# Reading a minibinder's interface with a DjlA domain

The starting design is a helical minibinder of 94 residues, modelled against a co-chaperone DjlA N-terminal domain-containing protein from a Myxococcales bacterium.

Target sequence: MTEPKAELTKLLTSIFADGIVDVSEHKALTAYRDHTVLSEADVQQVFTSFLENKFDEAMADGKISVQERLLIANIVRELKFPETAVPVHVRMMLQD

Starting binder: SEREHKAFRREFGGFVEDLRKRRGEKNERIRKLRNKVIGIYQAIDIAFNKLLAVEREGRGEERRRKLEALRAILVELFAQFADASVALKEAMAQ

Backbone model:
């Protein structure tokens, strides 16, 4: 039995693989949210973990590239993070 | 606050630079903590630079509010840096 959180993480990984979210990927995310057994709090927890993991990957070389910052910013925008849900160190990095 | 920024870099810059050199860490927890510490360090650097820029603006209530907000952010980042650094050192000691 596949854990719902792991399933959502896989979907997010696929959607943001190249940093561009097309119409079909938007529809897939909407369809998932309409039918998921996860609470909104659980969904937000997965979103936040996904964001943190992507930021951590971007920091692997000790510096974050412009392309990686754009990817992180895109995740925040497309998943509609409330400002308070974005970790403060990520927010600071995105502000310039 | 330029003095504060220099003191922070002097105290922790070597530690973070050593972490940057530790590429390819196989232990997932150590790797994630390493990347988190480096990321928080860089965020602190950015926050100090923004603080300096706001300090050079004129005077006024909006400037004061910006400074207060940035100092609050720095307090939070320092706490996160300390916590992540301790967790990393504990993980590496195992």
């Amino acid at each position: 039995m596949t854990e719902p959180k792991a399933e959502l993480t896989k979907l997010l990984t696929s959607i943001f693989a190249d940093g561009i979210v097309d119409v079909s990927e938007h529809k897939a995310l909407t369809a998932y949210r309409d039918h998921t057994v996860l609470s909104e709090a659980d969904v937000q927890q997965v979103f936040t973990s996904f964001l943190e993991n992507k930021f951590d990957e971007a920091m692997a070389d000790g510096k974050i590239s412009v392309q990686e910052r754009l990817l992180i910013a895109n995740i925040v925008r497309e998943l509609k993070f409330p400002e308070t849900a974005v970790p403060v160190h990520v927010r600071m990095m995105l502000q310039d | 606050s330029e003095r504060e920024h220099k003191a922070f870099r002097r105290e922790f810059g070597g530690f973070v630079e050593d972490l940057r050199k530790r590429r390819g860490e196989k232990n997932e927890r150590i790797r994630k903590l390493r990347n988190k510490v480096i990321g928080i360090y860089q965020a602190i650097d950015i926050a100090f630079n923004k603080l300096l820029a706001v300090e050079r603006e004129g005077r006024g209530e909006e400037r004061r509010r910006k400074l207060e907000a940035l100092r609050a952010i720095l307090v939070e980042l320092f706490a996160q840096f300390a916590d992540a650094s301790v967790a990393l050192k504990e993980a590496m000691a195992q």

The binder's second helix supplies most of the interface, running from the target's Asp56, Met59 and Gly62 to its His89, Met92 and Met93. The first helix reaches target Gly62, and the third rests against target Val88, His89 and Met92.

All structures and outcomes here come from computer prediction rather than measurement. Mutations are always in the binder, and each mutant is compared with the parent, the best design up to that point.

## 1. Positions 47, 52 and 73

Ala47 touches target Met92, Ile73 touches target Val88 and Met92, and Leu52 has no steady contact. Is Ala47→Val/Leu52→Asp/Ile73→Glu predicted to bind more strongly or more weakly than the starting design?

Far more weakly, and the mutant cannot be placed reliably on the target. Glu73 may bring charge to a nonpolar patch, but any of the three mutations could be responsible.

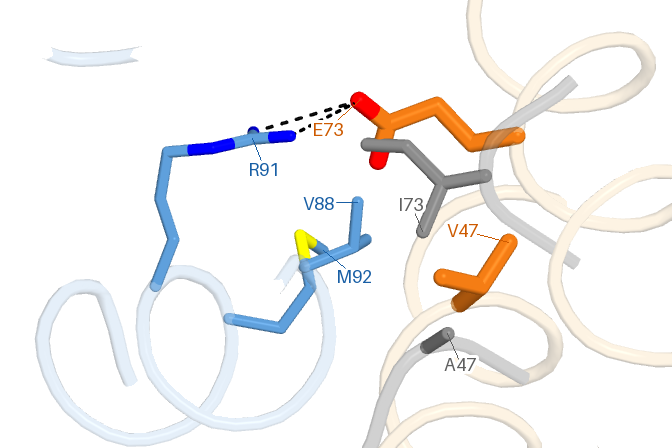
Ile73→Glu and Ala47→Val near target Val88, Arg91 and Met92, with old side chains gray, new ones orange and target residues blue. The close-ups each come from a single predicted structure, whose polar contacts are dashed; a bond that most other predictions lack is treated as absent in the text.

## 2. Position 36

Lys36, in the second helix, only grazes target Asp56. Does Lys36→Leu improve or worsen predicted binding?

It improves it, and this mutant becomes the parent. Leu36 lies against target His89, whose ring probably suits a nonpolar neighbor better than a charged one. The binder also gains hydrogen bonds from Asn35 to target Asp56 and from Gln42 to the backbone of target Gly62.

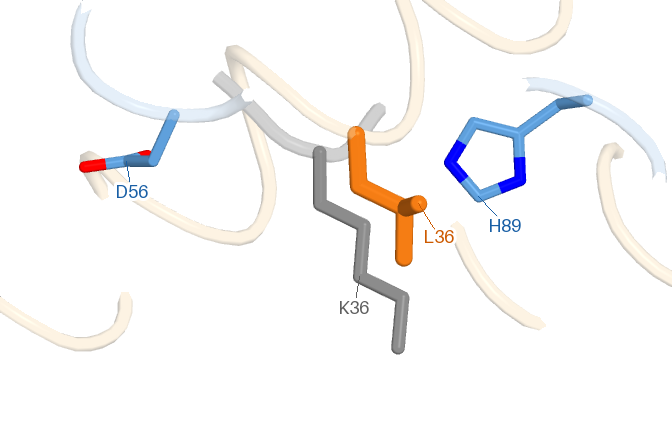
Lys36→Leu with target Asp56 and His89.

## 3. Position 59

The binder's Arg59 sits in a loop with no lasting hold on the target. What verdict would you give Arg59→Glu?

Neutral: predicted binding is about flat, and the parent stays. Glu59 makes no steady contact either, which probably explains why reversing the charge matters so little.

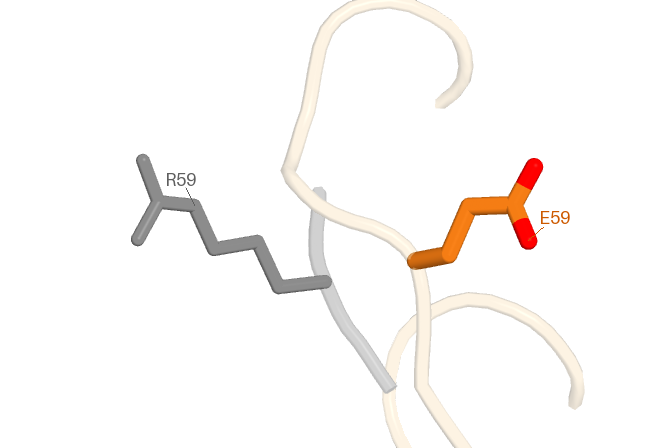
Arg59→Glu, with the old binder laid onto the new pose and no target residue close enough to draw.

## 4. Positions 20 and 42

Arg20, in the first helix, rests on target Gly62 and hydrogen-bonds to its backbone. Gln42 bonds to that backbone too and touches target Met93. Suppose Arg20→Asn/Gln42→Phe were introduced: what would happen to binding?

It is predicted to weaken sharply. Asn20 keeps the hydrogen bond but loses the packing, while Phe42 gives up its bond and meets target Met59, Gly62 and Met93. The shorter reach at 20 or the rigid ring at 42 may be the cause.

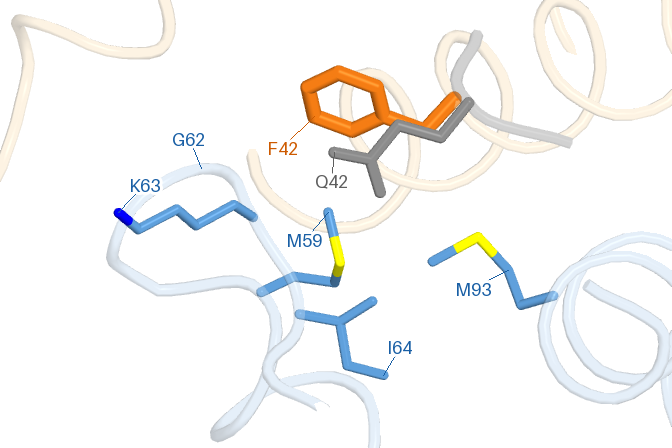
Gln42→Phe among target Met59, Gly62, Lys63, Ile64 and Met93.

## 5. Positions 32, 42 and 50

Lys32 brushes target Asn53 and Asp56, and Gln42 contacts target Gly62 and Met93. Lys50 lies along target Met92 and Gln95, hydrogen-bonding to the Gln95 backbone. Is Lys32→His/Gln42→Phe/Lys50→Ser a stronger or weaker predicted binder than the parent?

Weaker. Phe42 reaches target Met59, Gly62, Lys63 and Met93, but His32 only skims Asp56 and Ser50 hardly reaches Met92. Binder Ile38 loses target Met59, and Ala43 and Ala47 lose Met92, suggesting that the second helix sits less snugly.

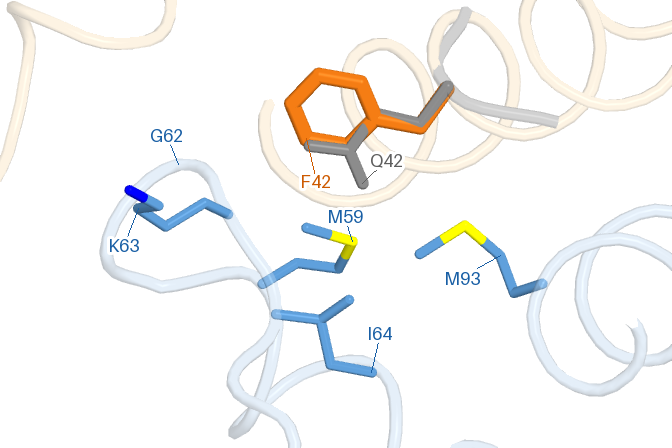
Gln42→Phe beside target Met59, Gly62, Lys63, Ile64 and Met93.

## 6. Positions 34, 50 and 80

Arg34 hydrogen-bonds to the backbone of target Ala60, Lys50 holds target Met92 and Gln95, and Gln80 grazes target Val88 and His89. Does Arg34→Glu/Lys50→Arg/Gln80→Arg improve or worsen modelled binding?

It worsens it greatly, leaving no trustworthy pose. Glutamate cannot donate a hydrogen bond to a backbone carbonyl as arginine can, which is one possible cause among the three changes.

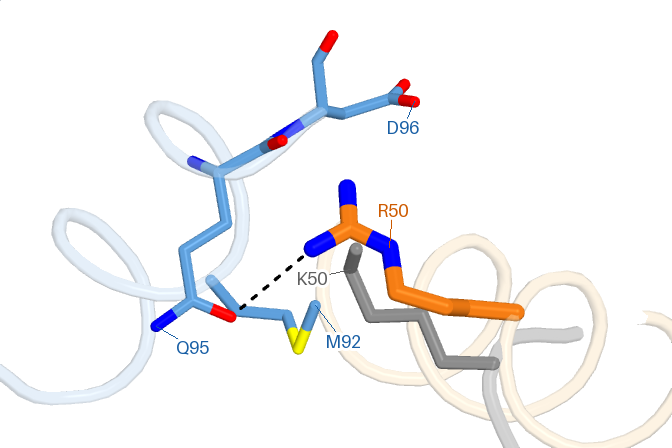
Lys50→Arg near target Met92, Gln95 and Asp96.

## 7. Positions 42 and 50

Gln42 and Lys50 bond to the target backbone at Gly62 and Gln95, and touch its Met93 and Met92, respectively. How would you judge Gln42→Trp/Lys50→Asn?

Unfavorable: predicted binding goes down. Trp42 spreads over target Met59, Lys63, Ile64 and Met93, and binder Lys32 settles against target Asp56, but Asn50 only brushes Met92 and Gln95. The added contacts may not repay the loss of lysine's reach, or the large ring may itself fit poorly.

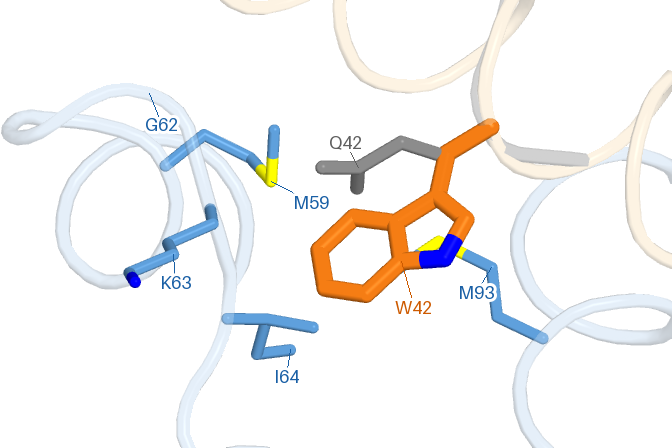
Gln42→Trp among target Met59, Gly62, Lys63, Ile64 and Met93.

## 8. Positions 35, 39 and 73

Asn35 hydrogen-bonds to the side chain and backbone of target Asp56 and touches target Met59. Gly39 lightly meets target Phe55, Met59, His89 and Met93, while Ile73 rests on target Met92. What would Asn35→Trp/Gly39→Phe/Ile73→Met do to binding?

It would be expected to fall steeply, and no dependable complex emerges. Two large rings probably crowd a closely fitted stretch, and tryptophan cannot reproduce asparagine's bonding, though the individual effects are unresolved.

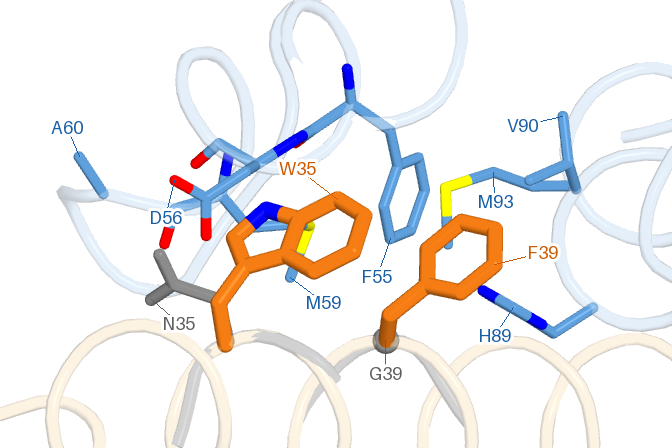
Asn35→Trp and Gly39→Phe, laid onto the earlier design's pose, near target Phe55, Asp56, Met59, His89 and Met93.

## 9. Position 35

The parent's Asn35 bonds to target Asp56 and leans on target Met59. Is Asn35→Ser predicted to be stronger or weaker?

Much weaker, with its position on the target uncertain. This lone mutation shows how much the model depends on Asn35. Serine is polar but probably too short to bridge the same atoms; with the tryptophan result, this suggests a need for the amide's particular geometry.

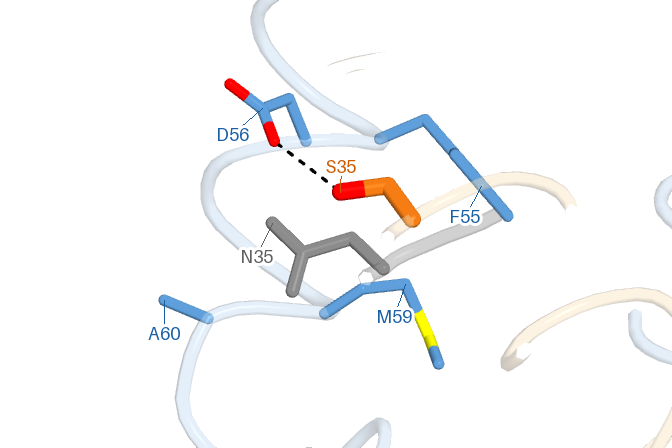
Asn35→Ser with target Phe55, Asp56, Met59 and Ala60.

## 10. Positions 36, 50 and 73

Leu36 touches target His89, Lys50 engages target Met92 and Gln95, and Ile73 also meets Met92. Does Leu36→Lys/Lys50→Leu/Ile73→Thr help or hurt predicted binding?

It hurts. Lys36 finds no steady partner and Leu50 only skims Met92 and Gln95, although Thr73 keeps Met92. Binder Gln42 also loses its bond to target Gly62. Undoing the earlier gain at 36 likely explains part of the drop.

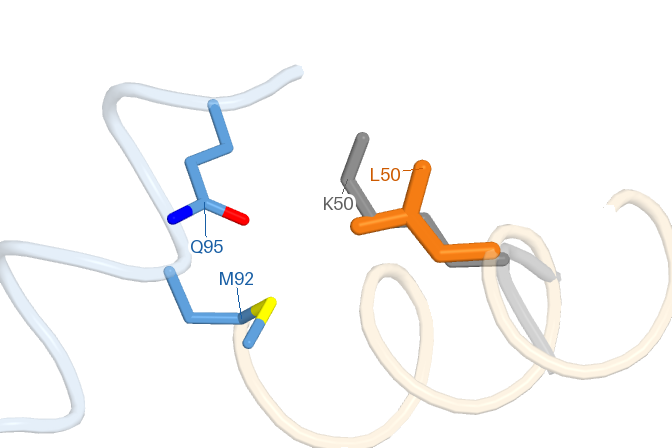
Lys50→Leu beside target Met92 and Gln95.

## 11. Positions 23 and 36

Arg23, in a loop, brushes target Ala60 and Asp61, while Leu36 lies against target His89. What is your verdict on Arg23→Tyr/Leu36→Asp?

Strongly unfavorable for predicted binding, and the mutant finds no convincing placement. A short, charged aspartate probably cannot replace leucine's nonpolar contact, though Tyr23 may contribute.

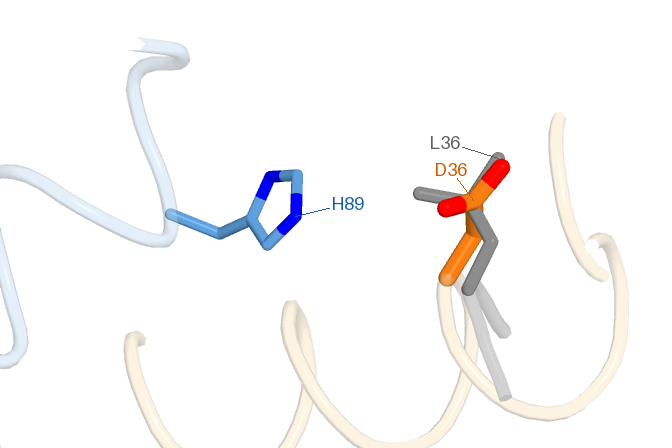
Leu36→Asp next to target His89.

## 12. Positions 42 and 69

Gln42 bonds to target Gly62 and touches target Met93; Ala69, in the third helix, has no steady contact. If Gln42→Met/Ala69→Glu were introduced, how would binding respond?

It is predicted to improve, making this the new parent. Met42 gives up the hydrogen bond and nestles against target Met59 and Met93, while Glu69 stays unengaged. A flexible nonpolar chain may fit these methionines better than the rings tried earlier, although no change at 42 is tested alone.

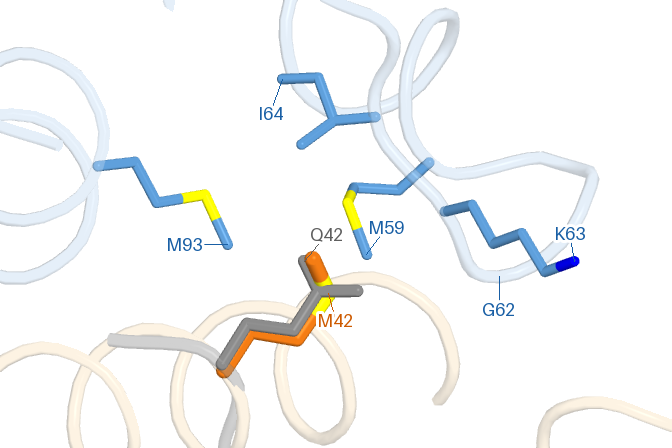
Gln42→Met among target Met59, Gly62, Lys63, Ile64 and Met93.

## 13. Positions 46 and 76

Ile46 contacts target Met92, Met93 and Asp96, and Glu76 rests on target Val88. Is Ile46→Val/Glu76→Arg a stronger or weaker binder in the model?

Weaker. Val46 keeps Met92 and Asp96 but loses Met93, and Arg76 only grazes Val88. Binder Asn35 and Ala43 gain packing with target Asp56 and Met93, respectively, apparently too little to compensate.

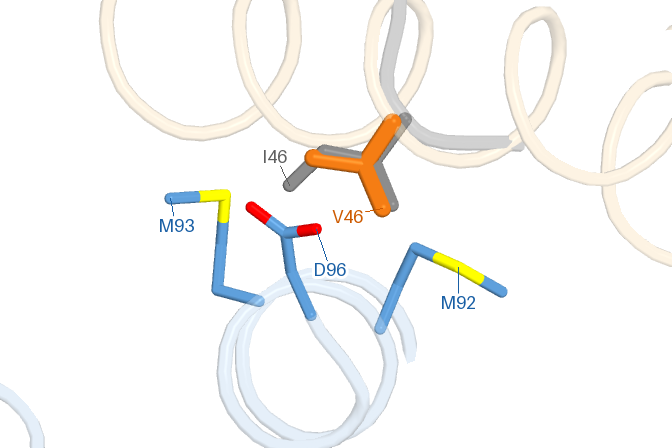
Ile46→Val with target Met92, Met93 and Asp96.

## 14. Positions 43, 50 and 76

Ala43 sits against target His89 and Met92, Lys50 against target Met92 and Gln95, and Glu76 against target Val88. Does Ala43→His/Lys50→Ser/Glu76→Tyr improve or worsen computed binding?

It worsens it severely, and the pose becomes unreliable. Histidine may not fit the space alanine occupies, but the other two mutations could share the blame.

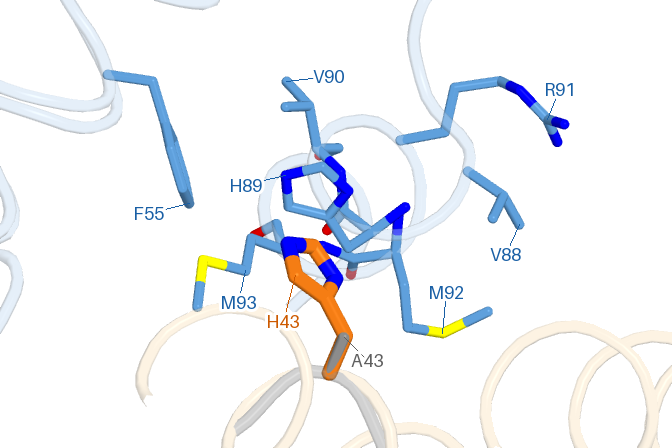
Ala43→His, laid onto the earlier design's pose, near target Phe55, Val88, His89, Met92 and Met93.

## 15. Position 23

Arg23 makes only glancing contact with target Ala60 and Asp61. How would you rate Arg23→Glu?

Neutral: predicted binding is about level, so the parent stays. Glu23 rests against Asp61 despite their like charges, perhaps because this loop position is exposed enough for water to screen them.

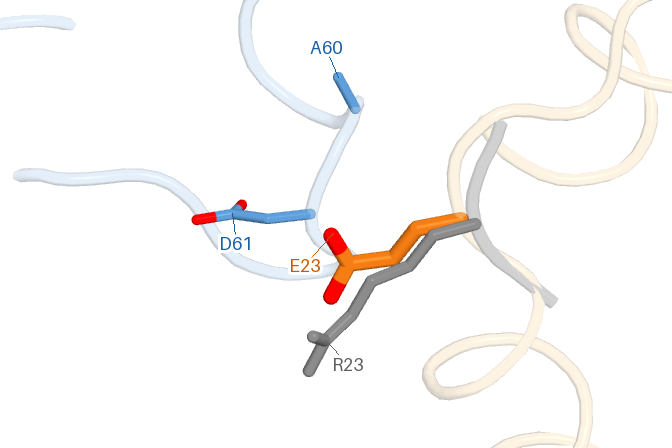
Arg23→Glu beside target Ala60 and Asp61.

## 16. Positions 2, 32 and 73

Glu2, in the first helix, has no steady contact, Lys32 leans on target Asp56, and Ile73 touches target Met92. Suppose Glu2→Arg/Lys32→Arg/Ile73→Val were introduced: what would binding do?

It would be expected to improve, and the mutations are kept. Arg32 stays against Asp56, forms a salt bridge with it and hydrogen-bonds to target Asn53. Val73 retains Met92, and Arg2 remains unengaged. Arginine's broad charged tip plausibly explains the gain, though that mutation is not isolated.

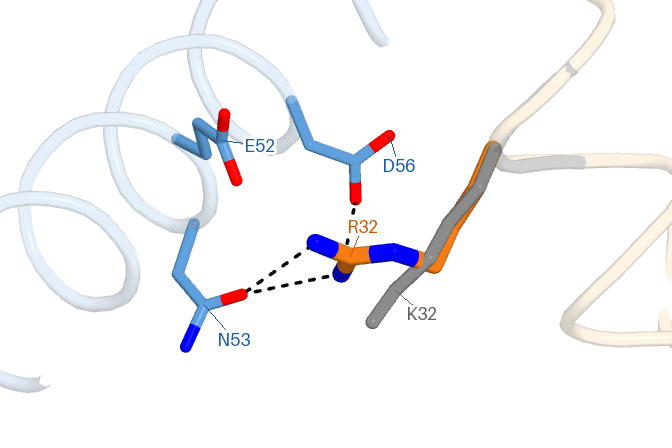
Lys32→Arg with target Glu52, Asn53 and Asp56.

## The resulting design

This last mutant is the best overall, carrying Glu2→Arg/Lys32→Arg/Lys36→Leu/Gln42→Met/Ala69→Glu/Ile73→Val. Its predicted binding is far better than the starting design's, and its interface is modelled with confidence.

Final binder: SRREHKAFRREFGGFVEDLRKRRGEKNERIRRLRNLVIGIYMAIDIAFNKLLAVEREGRGEERRRKLEELRAVLVELFAQFADASVALKEAMAQ

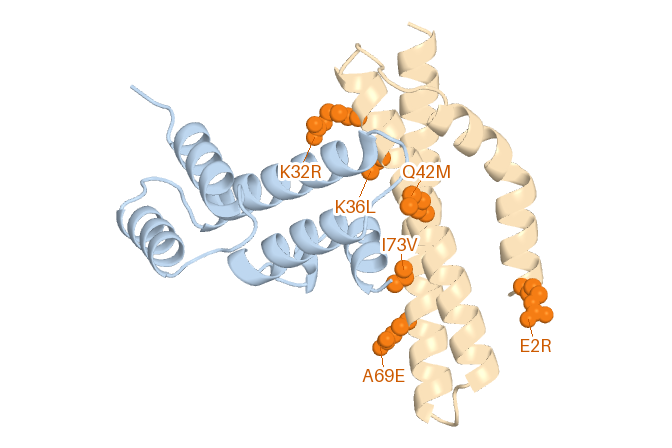
The whole final complex, with the target pale blue, the binder pale orange and side chains that differ from the start as orange spheres.

## What this target wants

The predictions favor polar partners around target Asp56: the binder's Asn35 for hydrogen bonds, and Arg31 and Arg32 for salt bridges. Binder Arg20 and Arg34 add bonds to the target backbone at Gly62 and Ala60.

Elsewhere they favor well-fitted nonpolar side chains. Binder Leu36, Ile40 and Leu77 meet target His89, while Ile38, Met42 and Ile46 cover the target's methionines. Around target Met92, the favored binder has small alanines at 43 and 47, valine at 73 and a long lysine at 50 that also reaches target Gln95. Its Glu76 rests on target Val88.

The predictions argue against replacing Asn35 or putting charge at 36. More tentatively, because these changes come only in combinations, they disfavor rings at 39, 42 and 43, shortening Arg20 or Ile46, and replacing Lys50. Charge reversals at the binder's loop positions 23 and 59 make little predicted difference.